# Mutations at the interface of a minibinder with TssJ

The target was TssJ, a lipoprotein of the type VI secretion system from Myxococcota.

Target sequence: MARLTRWLPFALLLGAAACKPHYDGLELRYIVGQGDLSADGLAITEGDVVIVQVQPLSDNPYEDYESFDLVTLEAFDESIMQAAPSTDVDKFALLGGKVGKTSVRVKINGDEVDIIDAEVLAQPEVGP

Starting binder, 64 residues: SLKSLRILKILREYDEDEGEDMAYIVVKDSDGDPEVITVPESLLDEVLSIIKIYNEAVEAINNQ

Predicted structure:
């Protein structure tokens, strides 16, 4: 039974690969406000402010992202949409500026993992 | 120099993960960068007072 140490380096290598999440998308949930978080991207109304909670998803069956994994959102055109970080690391404000289309870069721990389509839509002319 | 904070909006909602009502203070600094200060609603008034004191201190330092 003293032969388990021969395999320990391989077990450590397999464990190291399985110890890291592998990005499989970003789940967004509205906390405050209304918008469209469809599979086609983010859509909010001109002049709106919404609060979203984000959760990066992992397809590694042994490792999920945790609260210490820092998510960063960066809009490409801040005249259209801004993403504001929160003191809660999993929450962001999305600020709708002028009507238009842009993208939002997703970083985790400083590394870009995704680019999400984003759009700011015109205010409906007849509200309620 | 230090950056003052302008409050754009205060949003409130119950947060199921925290188990309490939360306040989201959406601010923009003097460079135009937005941030959210998230606190329990029970601390909202105290945090707003701290932001006011902070802004007064920033203005004093920037005017030296």

The site lay mainly on the target's strands, where nonpolar I31, V32, V49, I51, A93 and L95 were accompanied by a more polar stretch from Q82 to K91. The binder met it with three strands, the third hydrogen-bonded to the backbone of target P85 and T87. All structures and effects on binding described here were computed, not measured. Each step mutated the working design, the best sequence up to that point.

## 1. L11V and Y24N

With L11V and Y24N introduced, the predicted verdict was severely impaired binding. Binder L11 and Y24 had both rested against target V32 and I51, with Y24 also reaching I31 and K91. The variant could not be placed reliably. Lost nonpolar surface was a plausible cause, though neither mutation was isolated.

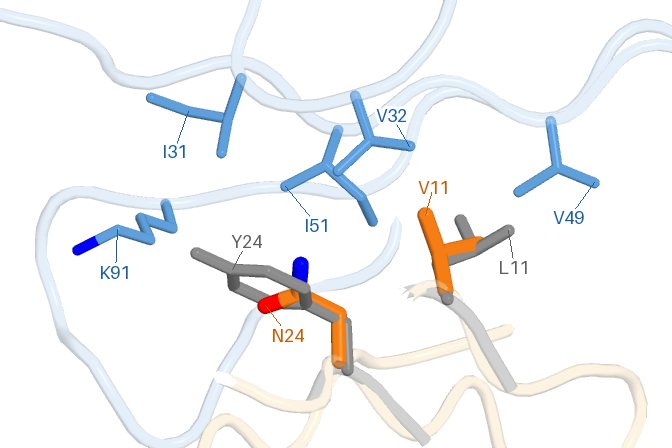
L11V and Y24N overlaid on the earlier pose, with old side chains gray, new ones orange, and target I31, V32, V49, I51 and K91 blue. Dashes in these pictures mark polar contacts in a single prediction; the text counts only contacts that most of the models share.

## 2. K28R

With K28R, the modelled association seemed to hold. On the binder's second strand, arginine hydrogen-bonded to target Q82 just as lysine had. K28 was retained.

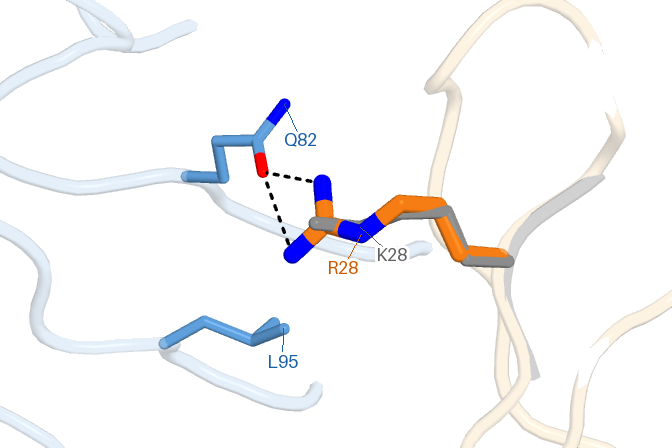
K28R beside target Q82 and L95.

## 3. G32S

Given G32S, the variant was expected to fall short of the working design in binding. Binder G32, on the third strand, had only grazed target Q82, so contacts did not explain the variant's uncertain placement. Glycine may have allowed a backbone shape that serine disfavors.

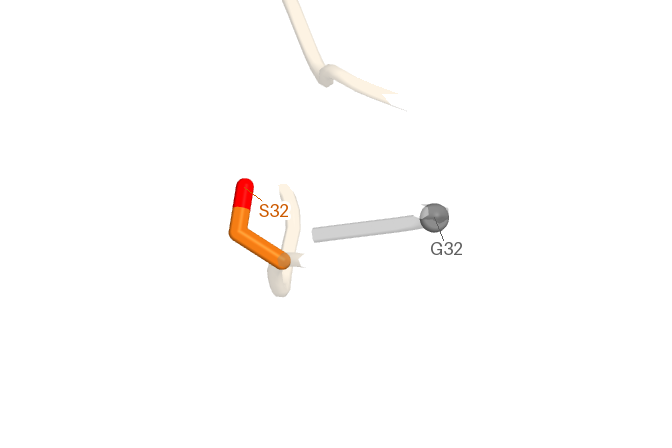
G32S overlaid on the earlier pose, with no target residue close enough to draw.

## 4. E13N

When E13N was introduced, predicted binding improved. On the binder's first strand, asparagine preserved glutamate's contacts with target I31 and V32 and added a hydrogen bond to the I31 backbone. Binder L11 also reached target V49. The amide, which unlike a carboxylate can donate hydrogen bonds, probably suited this backbone better. E13N was carried forward.

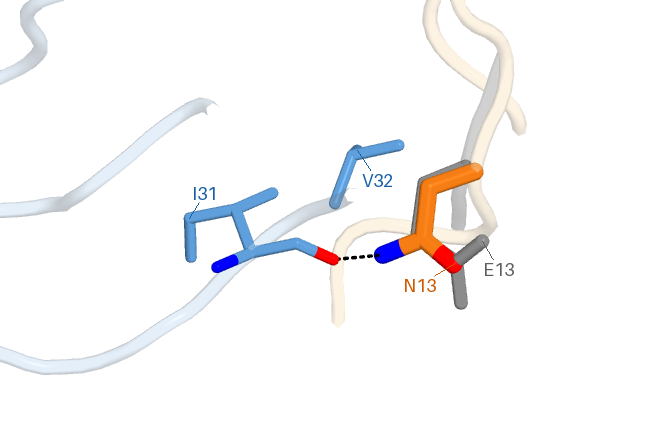
E13N beside target I31 and V32.

## 5. N13V and V36E

With N13V and V36E, the modelled association deteriorated sharply, and no dependable pose emerged. Valine could not reproduce the side-chain hydrogen bond from binder N13 to target I31. Binder V36 had sat against target S86 and A93, where the backbones paired and a charge might be costly to bury. Either mutation could have been responsible.

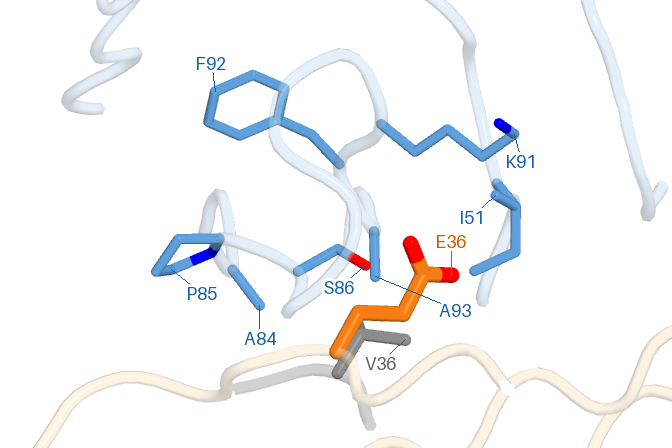
V36E overlaid on the earlier pose, near target I51, P85, S86 and A93.

## 6. R6E

Given R6E, the variant was expected to bind about as well as the working design. Neither residue at this first-strand position engaged the target consistently, which probably made the charge reversal tolerable. R6 was retained.

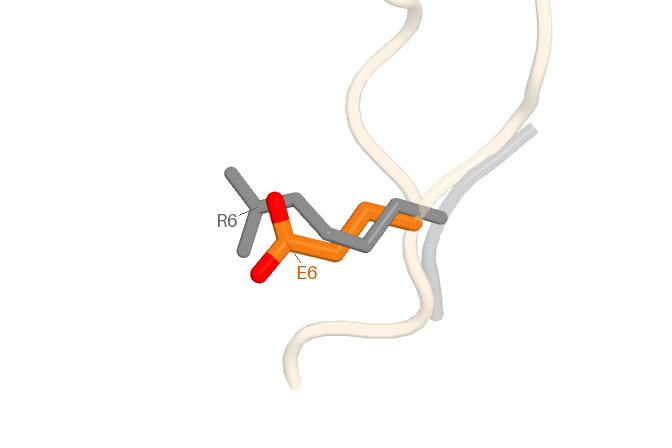
R6E, with no target residue close enough to draw.

## 7. E35V

Introducing E35V left predicted binding essentially unchanged. Binder E35, on the third strand, had skimmed target A84 and P85, whereas valine settled against P85. Binder D15 also came near the similarly charged target D88, possibly offsetting any benefit. E35 was retained.

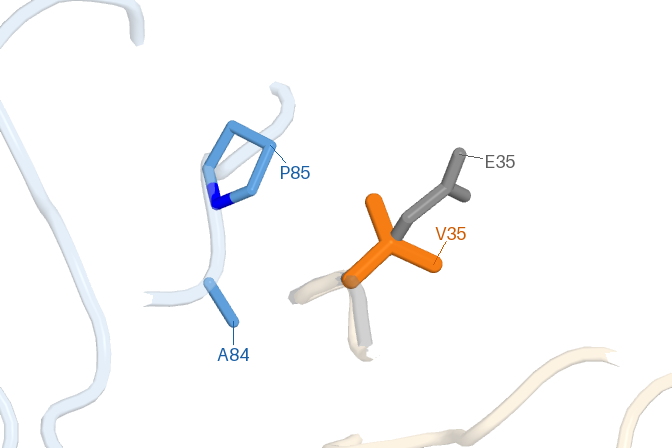
E35V beside target A84 and P85.

## 8. K28R and T38N

With K28R and T38N, the modelled association improved greatly. Binder R28 maintained the hydrogen bond to target Q82. On the third strand, N38 kept threonine's hydrogen bond to target S86, backbone bond to T87 and contact with D88, while adding a hydrogen bond to D88. Because K28R alone had been neutral in the starting design, T38N was the likelier contributor. Both were carried forward.

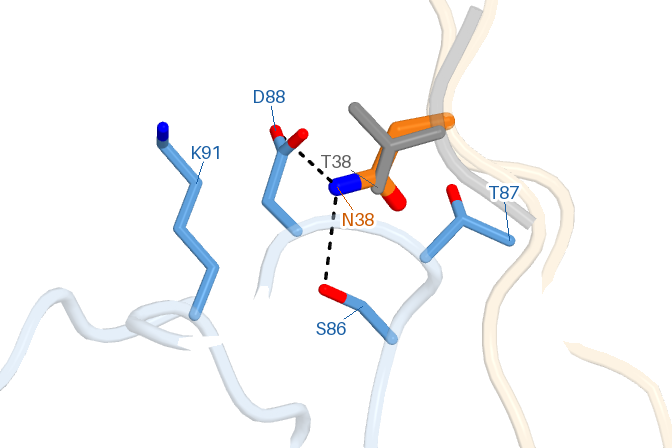
T38N beside target S86, T87, D88 and K91.

## 9. L11K and V36Y

Given L11K and V36Y, the variant was expected to bind far more weakly than the working design, and its position on the target was unresolved. Lysine put a charge where binder L11 had covered target V32, V49 and I51. Tyrosine may have crowded the space that binder V36 occupied against target I51, S86 and A93. The two effects could not be separated.

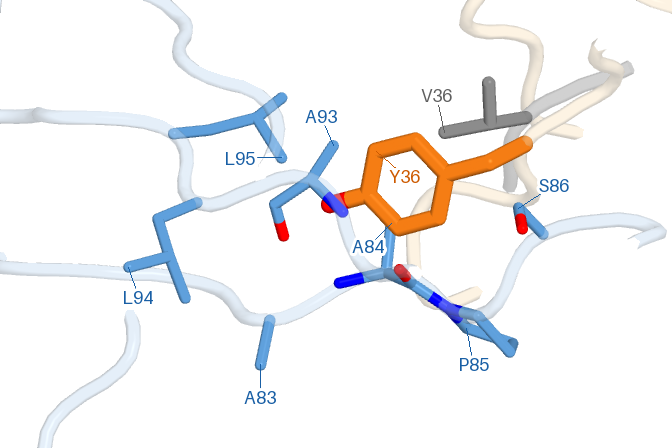
V36Y overlaid on the earlier pose, near target A84, P85, S86, A93 and L95.

## 10. N38W

When N38W was introduced, predicted binding was greatly impaired. Tryptophan kept the backbone bond to target T87 and lay against D88, but lost the hydrogen bonds to S86 and D88. Binder N13 also lost its bond to target I31, and binder V36 its contact with target I51. New contacts, including binder V26 with target A93, did not compensate. The bulky ring probably shifted the interface.

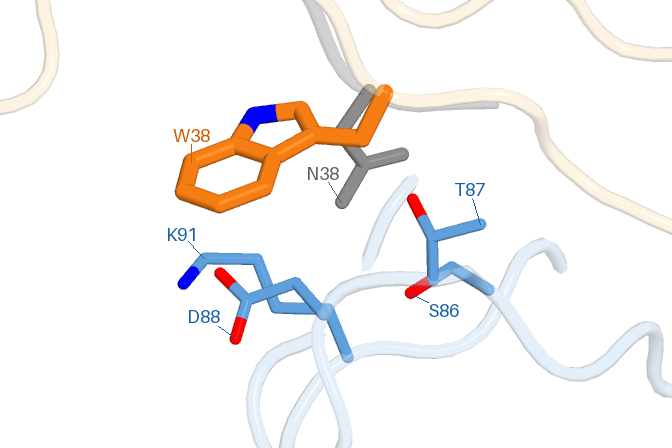
N38W beside target S86, T87, D88 and K91.

## 11. Y24L

With Y24L, the modelled association deteriorated sharply. On the binder's second strand, tyrosine had spanned target V32 and I51, whereas leucine reached only I51. Binder N13 and N38 lost their hydrogen bonds to target I31 and S86, respectively, and binder V36 parted from target I51. The aromatic ring thus appeared to help seat the whole sheet.

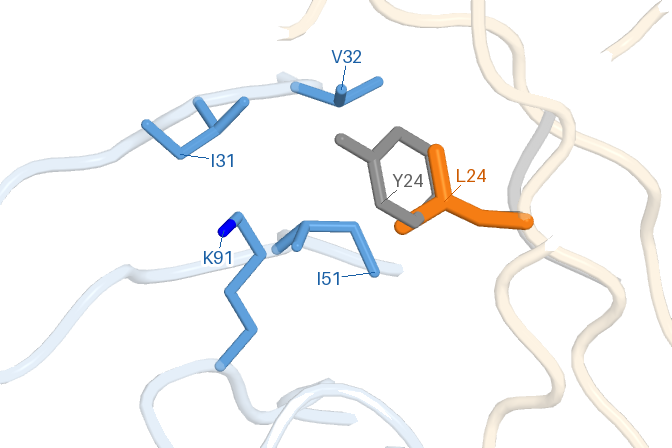
Y24L beside target I31, V32, I51 and K91.

## 12. L11F

Given L11F, the variant was expected to trail the working design in binding. Phenylalanine met target V32, V49 and I51 as leucine had, and binder Y24 gained contact with target I31. The contacts did not explain the decline, although a rigid ring may have fitted less well.

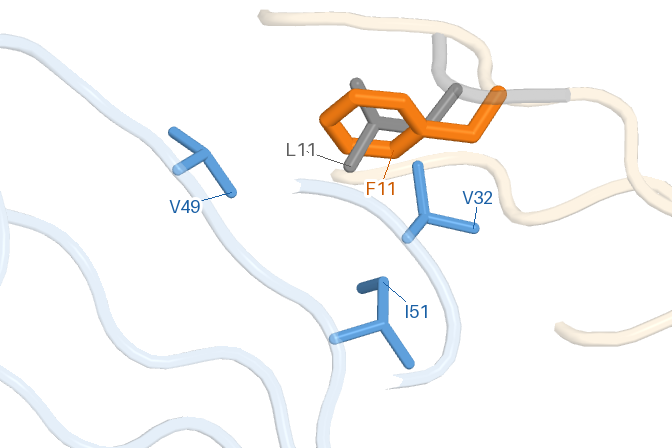
L11F beside target V32, V49 and I51.

## 13. D15Q and P34Q

Introducing D15Q and P34Q severely impaired predicted binding and left no trustworthy model of the complex. D15Q removed the charge behind a salt bridge to target K91. P34Q put a flexible polar chain where a compact ring had nestled against target Q82, A84 and L95. Either loss could have mattered.

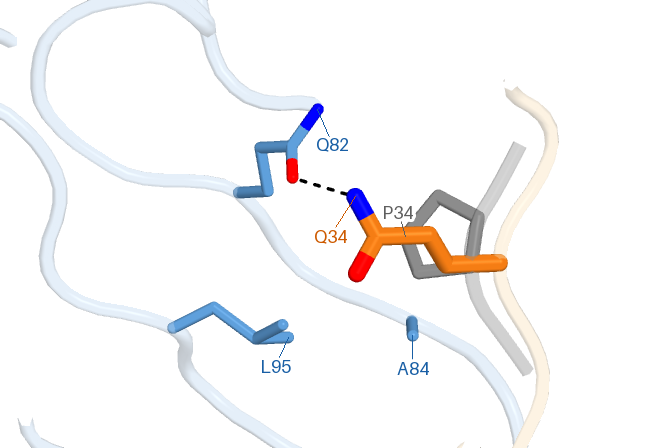
P34Q beside target Q82, A84 and L95.

## 14. D17Y and N38L

With D17Y and N38L, the modelled association weakened. In a binder loop, tyrosine gave up aspartate's salt bridge to target R29 and found no lasting partner. Binder L38 kept the backbone bond to target T87 and contact with D88, but not the hydrogen bonds to S86 and D88. Binder D15 and V36 also disengaged from target K91 and I51, respectively. Neither mutation could be blamed alone.

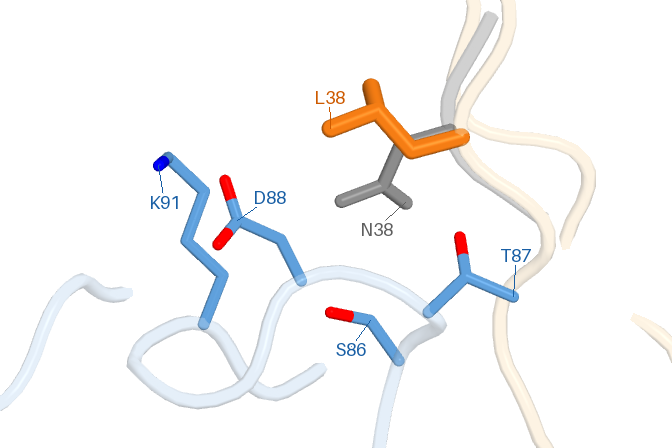
N38L beside target S86, T87, D88 and K91.

## 15. L8M and K9E

Given L8M and K9E, the variant was expected to fall far short of the working design in binding, and it could not be placed with confidence. On the binder's first strand, L8 had only brushed target L95, while K9 had leaned on target V49. Glutamate offers less nonpolar length than lysine and may have suited V49 poorly, but methionine could also have contributed.

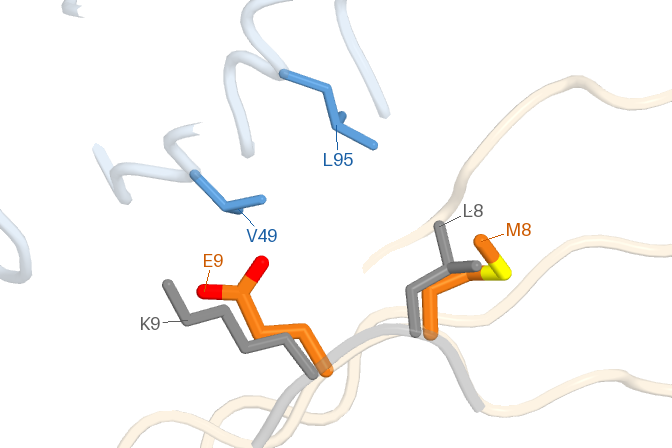
L8M and K9E overlaid on the earlier pose, near target V49 and L95.

## 16. N38I

When N38I was introduced, the predicted verdict was improved binding. Isoleucine gave up the hydrogen bonds to target S86 and D88, but fitted against S86, D88 and K91 and kept the backbone bond to T87. Binder Y24 gained contact with target I31, while binder D15 lost its salt bridge to target K91. Branching near the backbone may have allowed a fit that leucine and tryptophan lacked. N38I was kept.

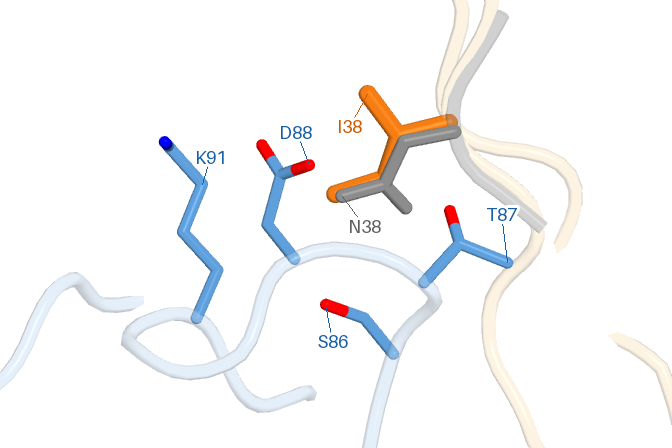
N38I beside target S86, T87, D88 and K91.

## Final design and target preferences

The best design came from step 16. It carried E13N, K28R and T38I relative to the start and was predicted to bind far better, in a confidently modelled pose.

Final sequence: SLKSLRILKILRNYDEDEGEDMAYIVVRDSDGDPEVIIVPESLLDEVLSIIKIYNEAVEAINNQ

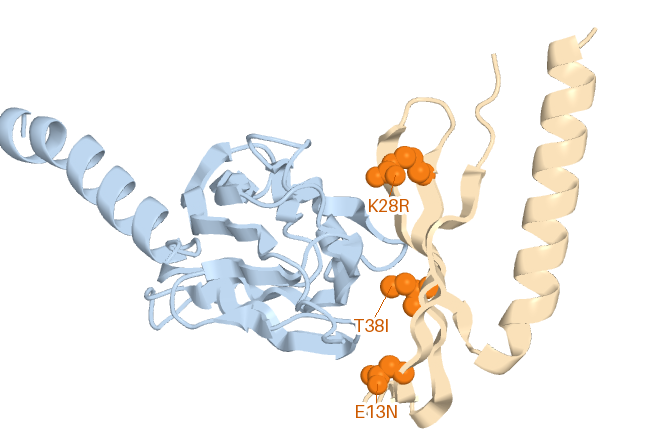
The final complex, with the target pale blue, the binder pale orange and the side chains from E13N, K28R and T38I as orange spheres.

The predictions favored a nonpolar binder face, with L11 and aromatic Y24 over target V32 and I51, and K9 and V26 against target V49. Compact P34 and V36 seated the binder's third strand, which paired with the backbone of target P85 and T87. Asparagine was preferred at binder position 13, where it bonded to the target backbone, while lysine or arginine at 28 served target Q82. Position 38 favored a modestly sized side chain that fitted closely, with hydrogen-bonding asparagine good and isoleucine better.

The predictions disfavored phenylalanine at binder position 11, leucine at 24, serine at 32 and tryptophan at 38. Paired mutations argued more tentatively against an acid at 9, charge at 11 or 36, bulk at 36 and glutamine at 34.